# Tuning a minibinder against the ModC Mop domain

The target is the Mop domain of the molybdenum import ATP-binding protein ModC from Rhodospirillum rubrum.

Target sequence: MVSVQNILAATILAIGEPEDGRLSVDLDAGPPGGPPCRLWASITARARHDLGLVPGLRVHALIKAMSLLRDE

Starting minibinder, 92 residues: SLSEEEILRKVKERLAENGIDVSLFEDPSLDLREGIFHFFLYDEEEGPHNVLIEFDLEKKDFTVLVSSEKMSEKAKEILLKAVNIIMEVISQ

Structure prediction before any mutation:
């Protein structure tokens, strides 16, 4: 069962150094011209590479715990 | 266990069963070792979107990232439905 997810538009503010193959991504999901909404995401270096993520880029993000996984 | 190719085929079948136009999904690829499902989603208003799902079946989490400046509301709706279906198939 999936809880409601919002796909958030955000701007990449910074991308941290890799740590154990993962990167921290600092995001601003606030509306343009409105109050800031700072978020953090952890992604693999491969995800950054495959998507071409750089500071300044606008992205859409959804982060979800996988409550859809069943213990069967 | 299902191979990456078999999971991709099952994902297409499940998307179609749920009324999602599978032709909107281009170049899907799945890497179970790294936990990545990657595809392009066509948006008739904004063009193709580069979509990446990063998942960890042990931690039971996933993240979806789209490197697009704009997405139509229709494309967002399609993506949300598709992600739920994809993750259901992968987690079986």
């Amino acid at each position: 069962m999936v809880s409601v997810q919002n796909i958030l538009a955000a701007t990449i503010l910074a991308i941290g150094e890799p740590e154990d193959g993962r990167l921290s991504v600092d995001l601003d999901a606030g509306p343009p011209g409105g109050p800031p909404c700072r978020l953090w995401a952890s992604i693999t270096a491969r995800a950054r590479h495959d998507l071409g993520l750089v500071p300044g880029l606008r992205v859409h993000a959804l982060i979800k715990a996988m409550s859809l996984l069943r213990d069967e | 266990s299902l191979s990456e190719e078999e999971i991709l085929r099952k994902v297409k079948e499940r998307l179609a069963e749920n009324g999602i136009d599978v032709s909107l999904f281009e170049d899907p690829s799945l890497d179970l070792r790294e936990g990545i499902f990657h595809f392009f989603l066509y948006d008739e208003e904004e063009g193709p979107h580069n979509v990446l799902i990063e998942f960890d079946l042990e931690k039971k989490d996933f993240t979806v990232l789209v490197s697009s400046e704009k997405m139509s509301e229709k494309a967002k709706e399609i993506l949300l439905k598709a992600v739920n279906i994809i993750m259901e198939v992968i987690s079986q």

The structures here are predicted, and each mutation's effect is inferred from those predictions rather than measured.

## Strand 4 and the surrounding contacts

Design 1 combines S68L, L80Q and N84M, and is predicted to bind worse than the start. Originally, the backbone of binder loop residue S68 hydrogen bonds to target H60, while on helix 2, L80 rests against target Q5 and I7, and N84 against target V2. The mutant cannot be placed reliably, so its contacts are unknown. A polar glutamine may be a poor neighbor for target I7, but any of the mutations could be responsible.

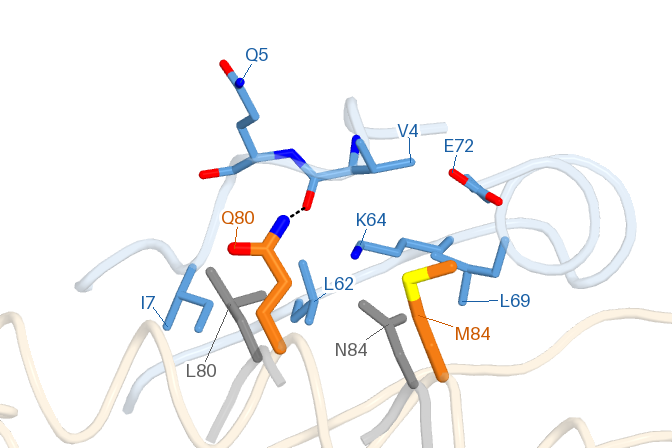
L80Q and N84M near target Q5, I7, L62 and K64, with old side chains in gray, new ones in orange and target residues in blue. Only one of the repeated predictions is pictured each time, with dashes for its possible hydrogen bonds; only those that persist from model to model count as bonds in the text.

Design 2 makes L65F on strand 4, and predicted affinity is about unchanged. Leucine and phenylalanine both sit against target I43, L51 and A61, so this hydrophobic patch appears to accept either shape. Binder K60 also picks up contacts with target R70 and D71, without a net benefit. The start remains the running best.

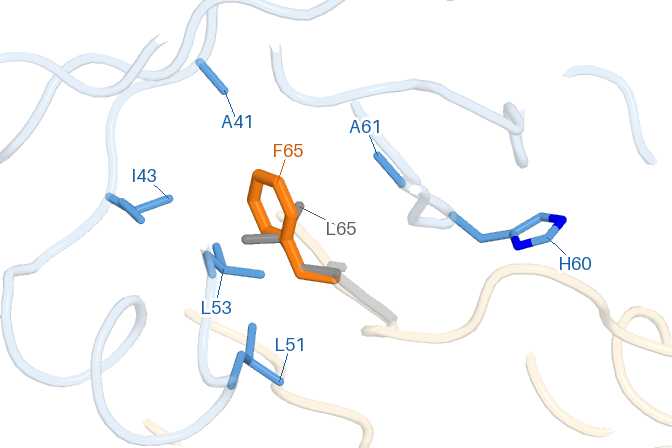
L65F among target I43, L51, L53 and A61.

Design 3, E34Y, is predicted to bind about as well as the start. The loop glutamate forms a salt bridge with target R46, which the tyrosine only grazes. Binder D31 also pairs with that arginine, which may make the loss affordable. Contacts gained elsewhere, such as binder F62 with target L68, could compensate too.

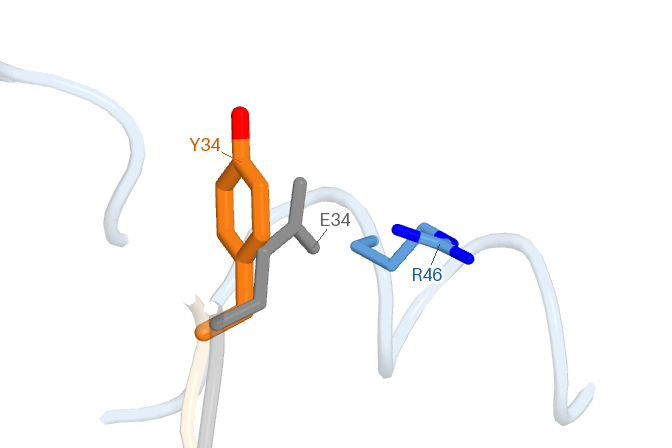
E34Y beside target R46.

With E69Q, design 4 also leaves predicted affinity about level. In the loop after strand 4, glutamate and glutamine both lie against target R58. The glutamate makes no salt bridge there, so removing its charge while keeping its length plausibly costs little.

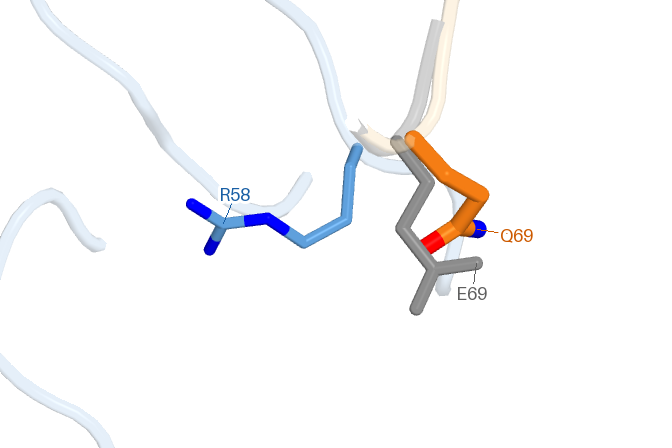
E69Q next to target R58.

Design 5 pairs D56I with M71S, and predicted affinity decreases. Binder D56 on strand 3 has no consistent target contact, whereas loop residue M71 leans on target H60. Serine would offer that ring much less surface, though replacing the aspartate might also disturb the binder itself. The modelled complex is too uncertain to settle this.

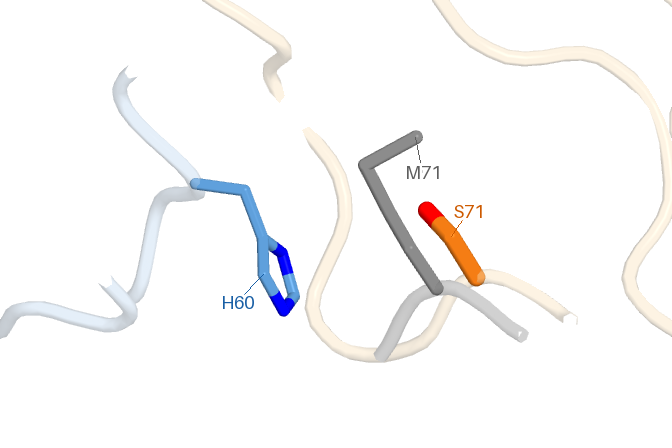
M71S alongside target H60.

Design 6 carries E34D, H38Y and S68Y, and is predicted to bind far worse. In the start, binder E34 pairs with target R46, H38 on strand 2 brushes target D50, and the S68 backbone bonds to target H60. No dependable binding mode emerges afterward. Both designs with a larger residue at binder position 68 lose ground, which suggests limited room, but neither tests that mutation alone.

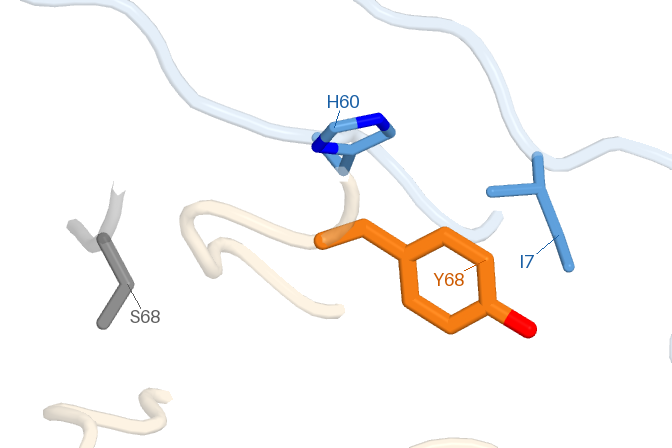
S68Y near target I7 and H60, with the old binder superimposed on the new pose.

In design 7, D61A and N84D together have little effect on predicted affinity. Binder D61 on strand 4 only skims target K64 and A65, and the alanine meets target M66 instead. Binder position 84 trades target V2 for a faint contact with target L68. Although binder F62 gains target A65, L68 and L69, reaching toward this end of the target brings no evident advantage.

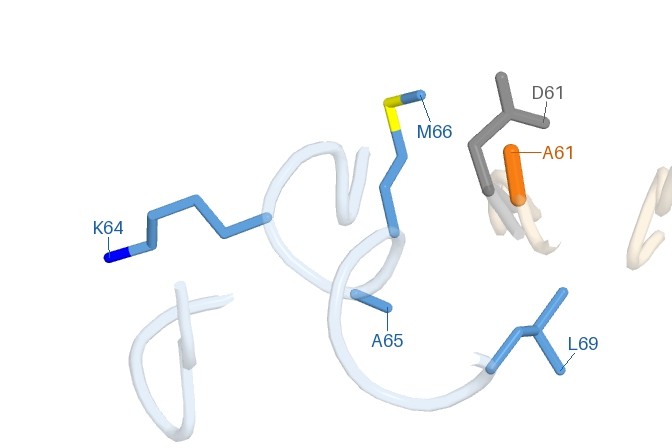
D61A with target K64, A65, M66 and L69.

## Helix 2 and the face of the sheet

Design 8 introduces S91Q, which is expected to leave affinity much the same. Neither side chain holds a steady target contact from this spot at the end of helix 2. There are shifts elsewhere, including binder K81 and N84 meeting target M1, but the position itself seems peripheral.

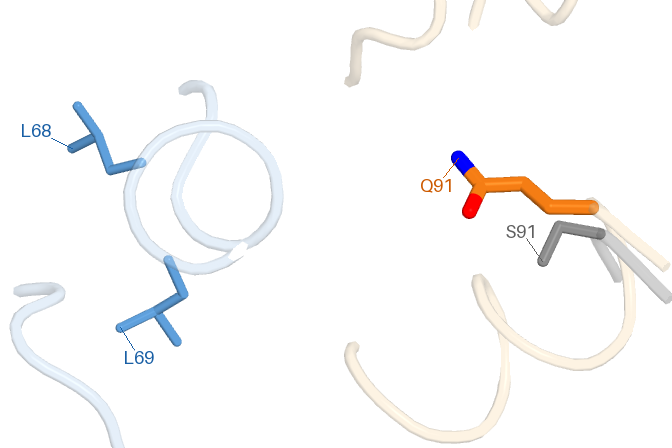
S91Q shown with target L68 and L69.

Design 9, I36V on strand 2, is expected to reduce affinity. The isoleucine lies against target R46, the arginine held by binder D31 and E34. Valine is just one carbon smaller, yet the binder no longer settles into a reliable position. Arginine has a long aliphatic stem as well as a charged tip, so one reasonable reading is that it needs the nonpolar support isoleucine provides.

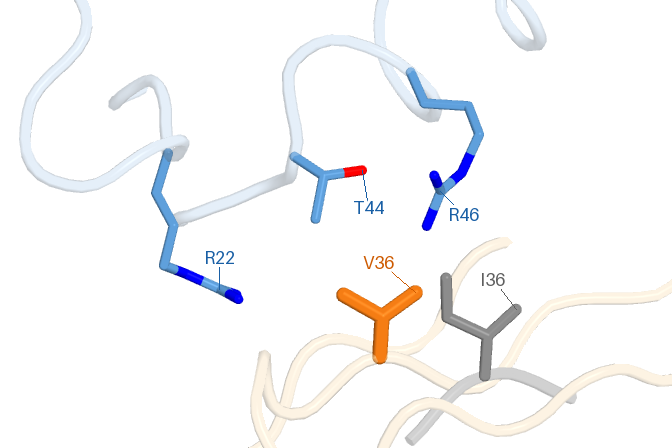
I36V near target R22, T44 and R46.

Design 10 tries N84F, and predicted binding stays about even. The phenylalanine keeps the asparagine's contact with target V2 and adds target K64, while nearby binder L80 loses target I7. Together with the aspartate in design 7, this suggests that binder position 84 tolerates quite different side chains.

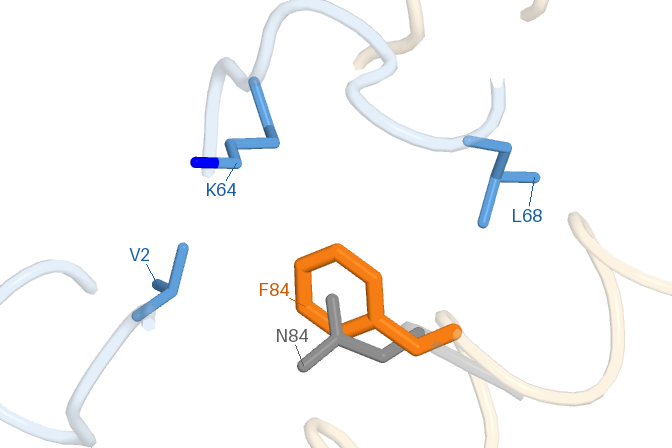
N84F with target V2, K64 and L68.

Design 11 combines I36Y, T63W and V66N, and predicted affinity falls, leaving the start as the running best. Beforehand, binder I36 supports target R46, T63 lightly touches target L62 and I63, and V66 meets target H60 through both packing and a backbone hydrogen bond. The new contacts cannot be trusted. The aromatics may crowd the interface, and asparagine generally suits a strand less well than valine, but these effects cannot be separated.

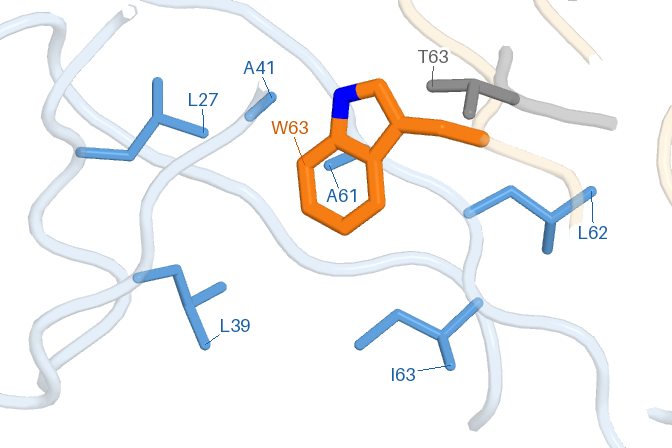
T63W near target A41, A61, L62 and I63.

## The paired strand and the loop beyond it

Design 12 makes E69D and is predicted to bind better, becoming the running best. Glutamate merely lies against target R58, whereas aspartate keeps that contact and adds a salt bridge. The charge is identical, so the shorter side chain probably positions the carboxylate better. That also fits design 4, where glutamine removed a charge that was not paired.

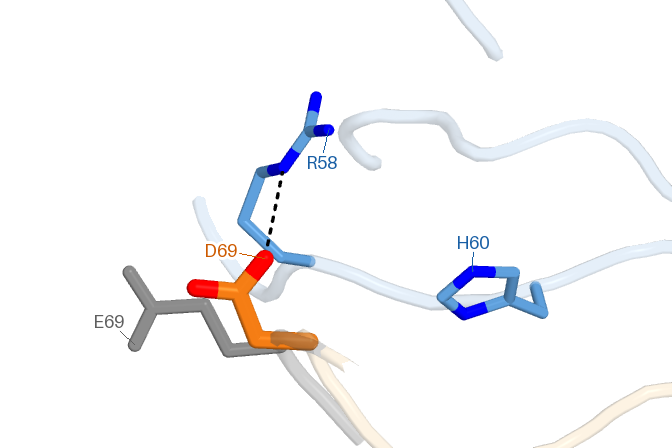
E69D beside target R58 and H60.

Design 13 adds D61W and D69Y to that background, and predicted affinity drops sharply. Binder D61 has only marginal contact with target K64, but D69 supplies the new salt bridge to target R58, which tyrosine cannot make. That loss is a likely contributor. With the mutant's placement uncertain, the bulky tryptophan remains a suspect too, and neither mutation is kept.

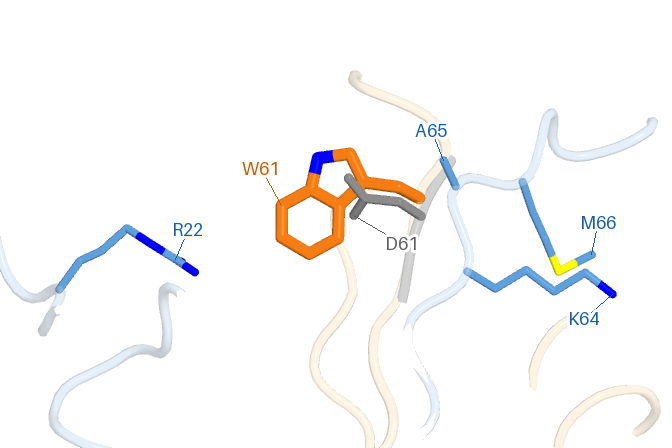
D61W with target R22, K64, A65 and M66.

In design 14, T63S, V66A and S67A are together expected to enhance affinity, and all three carry forward. Binder position 63 gives up its light contact with target L62 and I63. Binder A66 keeps the backbone hydrogen bond to target H60 but loses the valine's packing, and A67 rests on target L51 as the serine did.

The gains appear nearby. Binder S68 forms a backbone-to-backbone hydrogen bond with target R58, L65 reaches target V59, and L52 reaches target D50. Smaller side chains may let the two strands pair over a longer stretch, although no single mutation can take the credit.

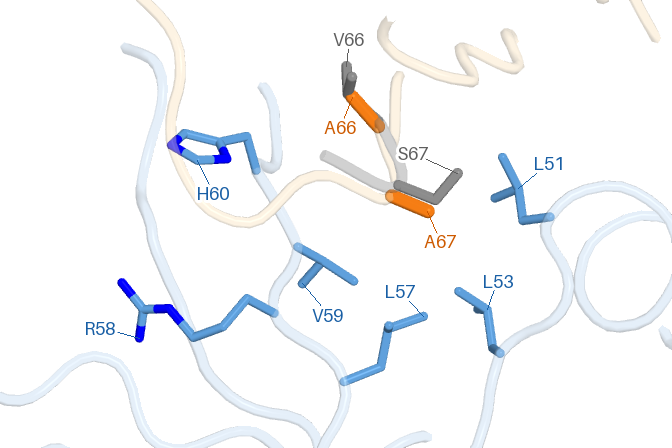
S67A and V66A near target L51, R58, V59 and H60.

## Helix 2 and strands 3 and 4

Design 15, L80I, increases predicted affinity slightly and becomes the running best. In the design it replaces, the leucine contacts target I7 and L62, while isoleucine contacts target V4, N6 and I7. Both are hydrophobic and the same size, so branching closer to the backbone may fit the target's N-terminal segment a little better.

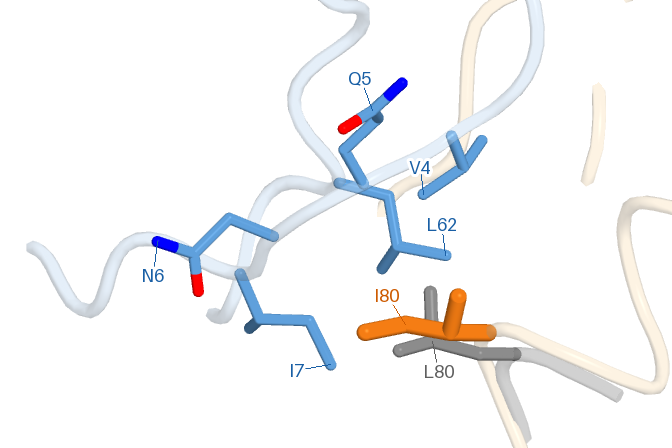
L80I among target V4, N6, I7 and L62.

Design 16 combines L52A, E54T and the reversal I80L, and is predicted to bind better, taking over as the running best. On strand 3, binder L52 touches target A47, D50 and L51, of which alanine keeps only L51. Binder E54 has a salt bridge to target R22 and hydrogen bonds to target T44. Threonine gives these up and sits against target I43 and T44. The restored binder L80 meets only target Q5.

Elsewhere, the binder F55 backbone now bonds to target R22, S63 bonds to the backbone of target S42, and I36 gains target A47. Against that, backbone hydrogen bonds from binder F62 to target K64 and from S68 to target R58 disappear, as does the contact of L65 with target L51. A slimmer strand 3 may let the sheet sit more comfortably, but this mixed set of contacts does not clearly explain the gain.

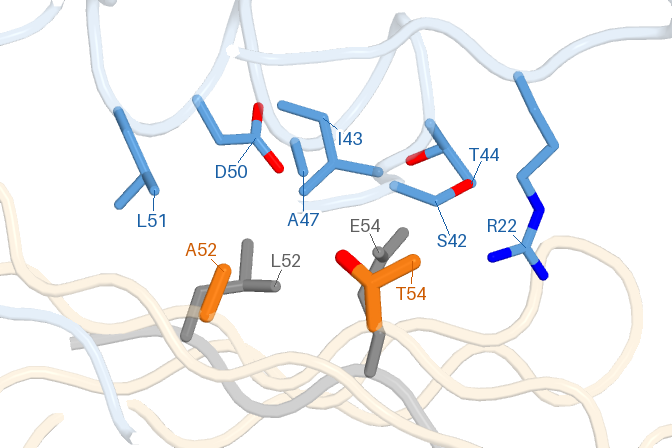
E54T and L52A facing target R22, I43, T44, A47 and L51.

Design 17 applies A66V and L80I, and predicted affinity rises slightly, so both are kept. Valine retains the backbone hydrogen bond to target H60 and restores packing against it. Isoleucine exchanges target Q5 for target N6 and I7, echoing design 15. Binder L65 also gains target I43, and V83 gains target L62. Both mutations undo parts of earlier favorable combinations, a reminder that a group can help without every member helping.

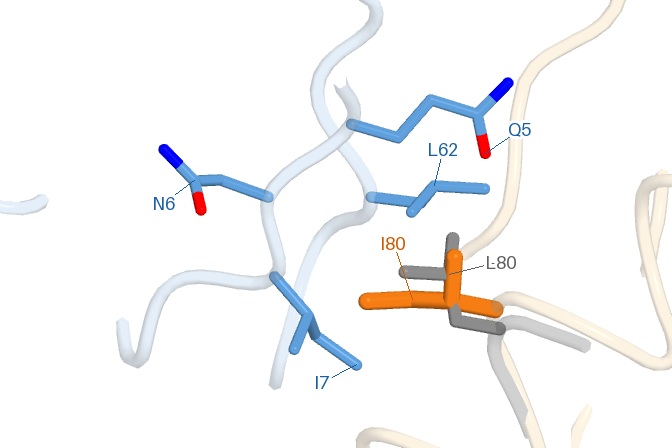
L80I beside target Q5, N6, I7 and L62.

## The interface as a whole

Design 17 is the best overall and is predicted to bind far better than the start, with a confidently modelled interface. It differs from the start by L52A, E54T, T63S, S67A, E69D and L80I.

Final sequence: SLSEEEILRKVKERLAENGIDVSLFEDPSLDLREGIFHFFLYDEEEGPHNVAITFDLEKKDFSVLVASDKMSEKAKEILIKAVNIIMEVISQ

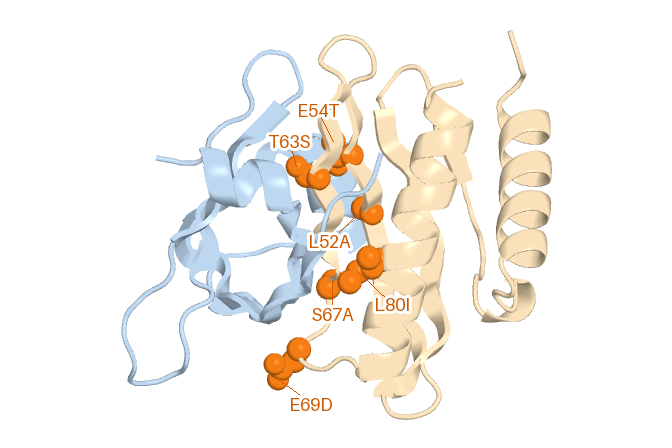
The final complex, with the target in pale blue, the binder in pale orange and side chains that differ from the start as orange spheres.

The predictions favor a binder that pairs strand to strand with the target, with the backbones of binder V64 and V66 bonded to target L62 and H60. Nonpolar side chains surround that pairing. Leucine or phenylalanine at binder position 65 covers target I43 and A61, V66 and M71 meet target H60, and L79 and I80 cover target I7, with isoleucine slightly preferred to leucine at 80.

At the target's arginines, the predictions reward placement as well as charge. Target R58 is best served by aspartate at binder position 69. Target R46 sits against binder I36 and pairs with D31 and E34, though E34 appears replaceable. Small residues at binder positions 52, 54, 63 and 67 are favored in the combinations tried, even at the cost of a salt bridge, while positions 84 and 91 seem permissive.

The clearest thing to avoid is shortening binder I36 to valine. On weaker evidence, since they were tried only in combinations, the predictions also disfavor bulky residues at binder position 68, tryptophan at 61 or 63, tyrosine at 69, and polar replacements at 66, 71 or 80.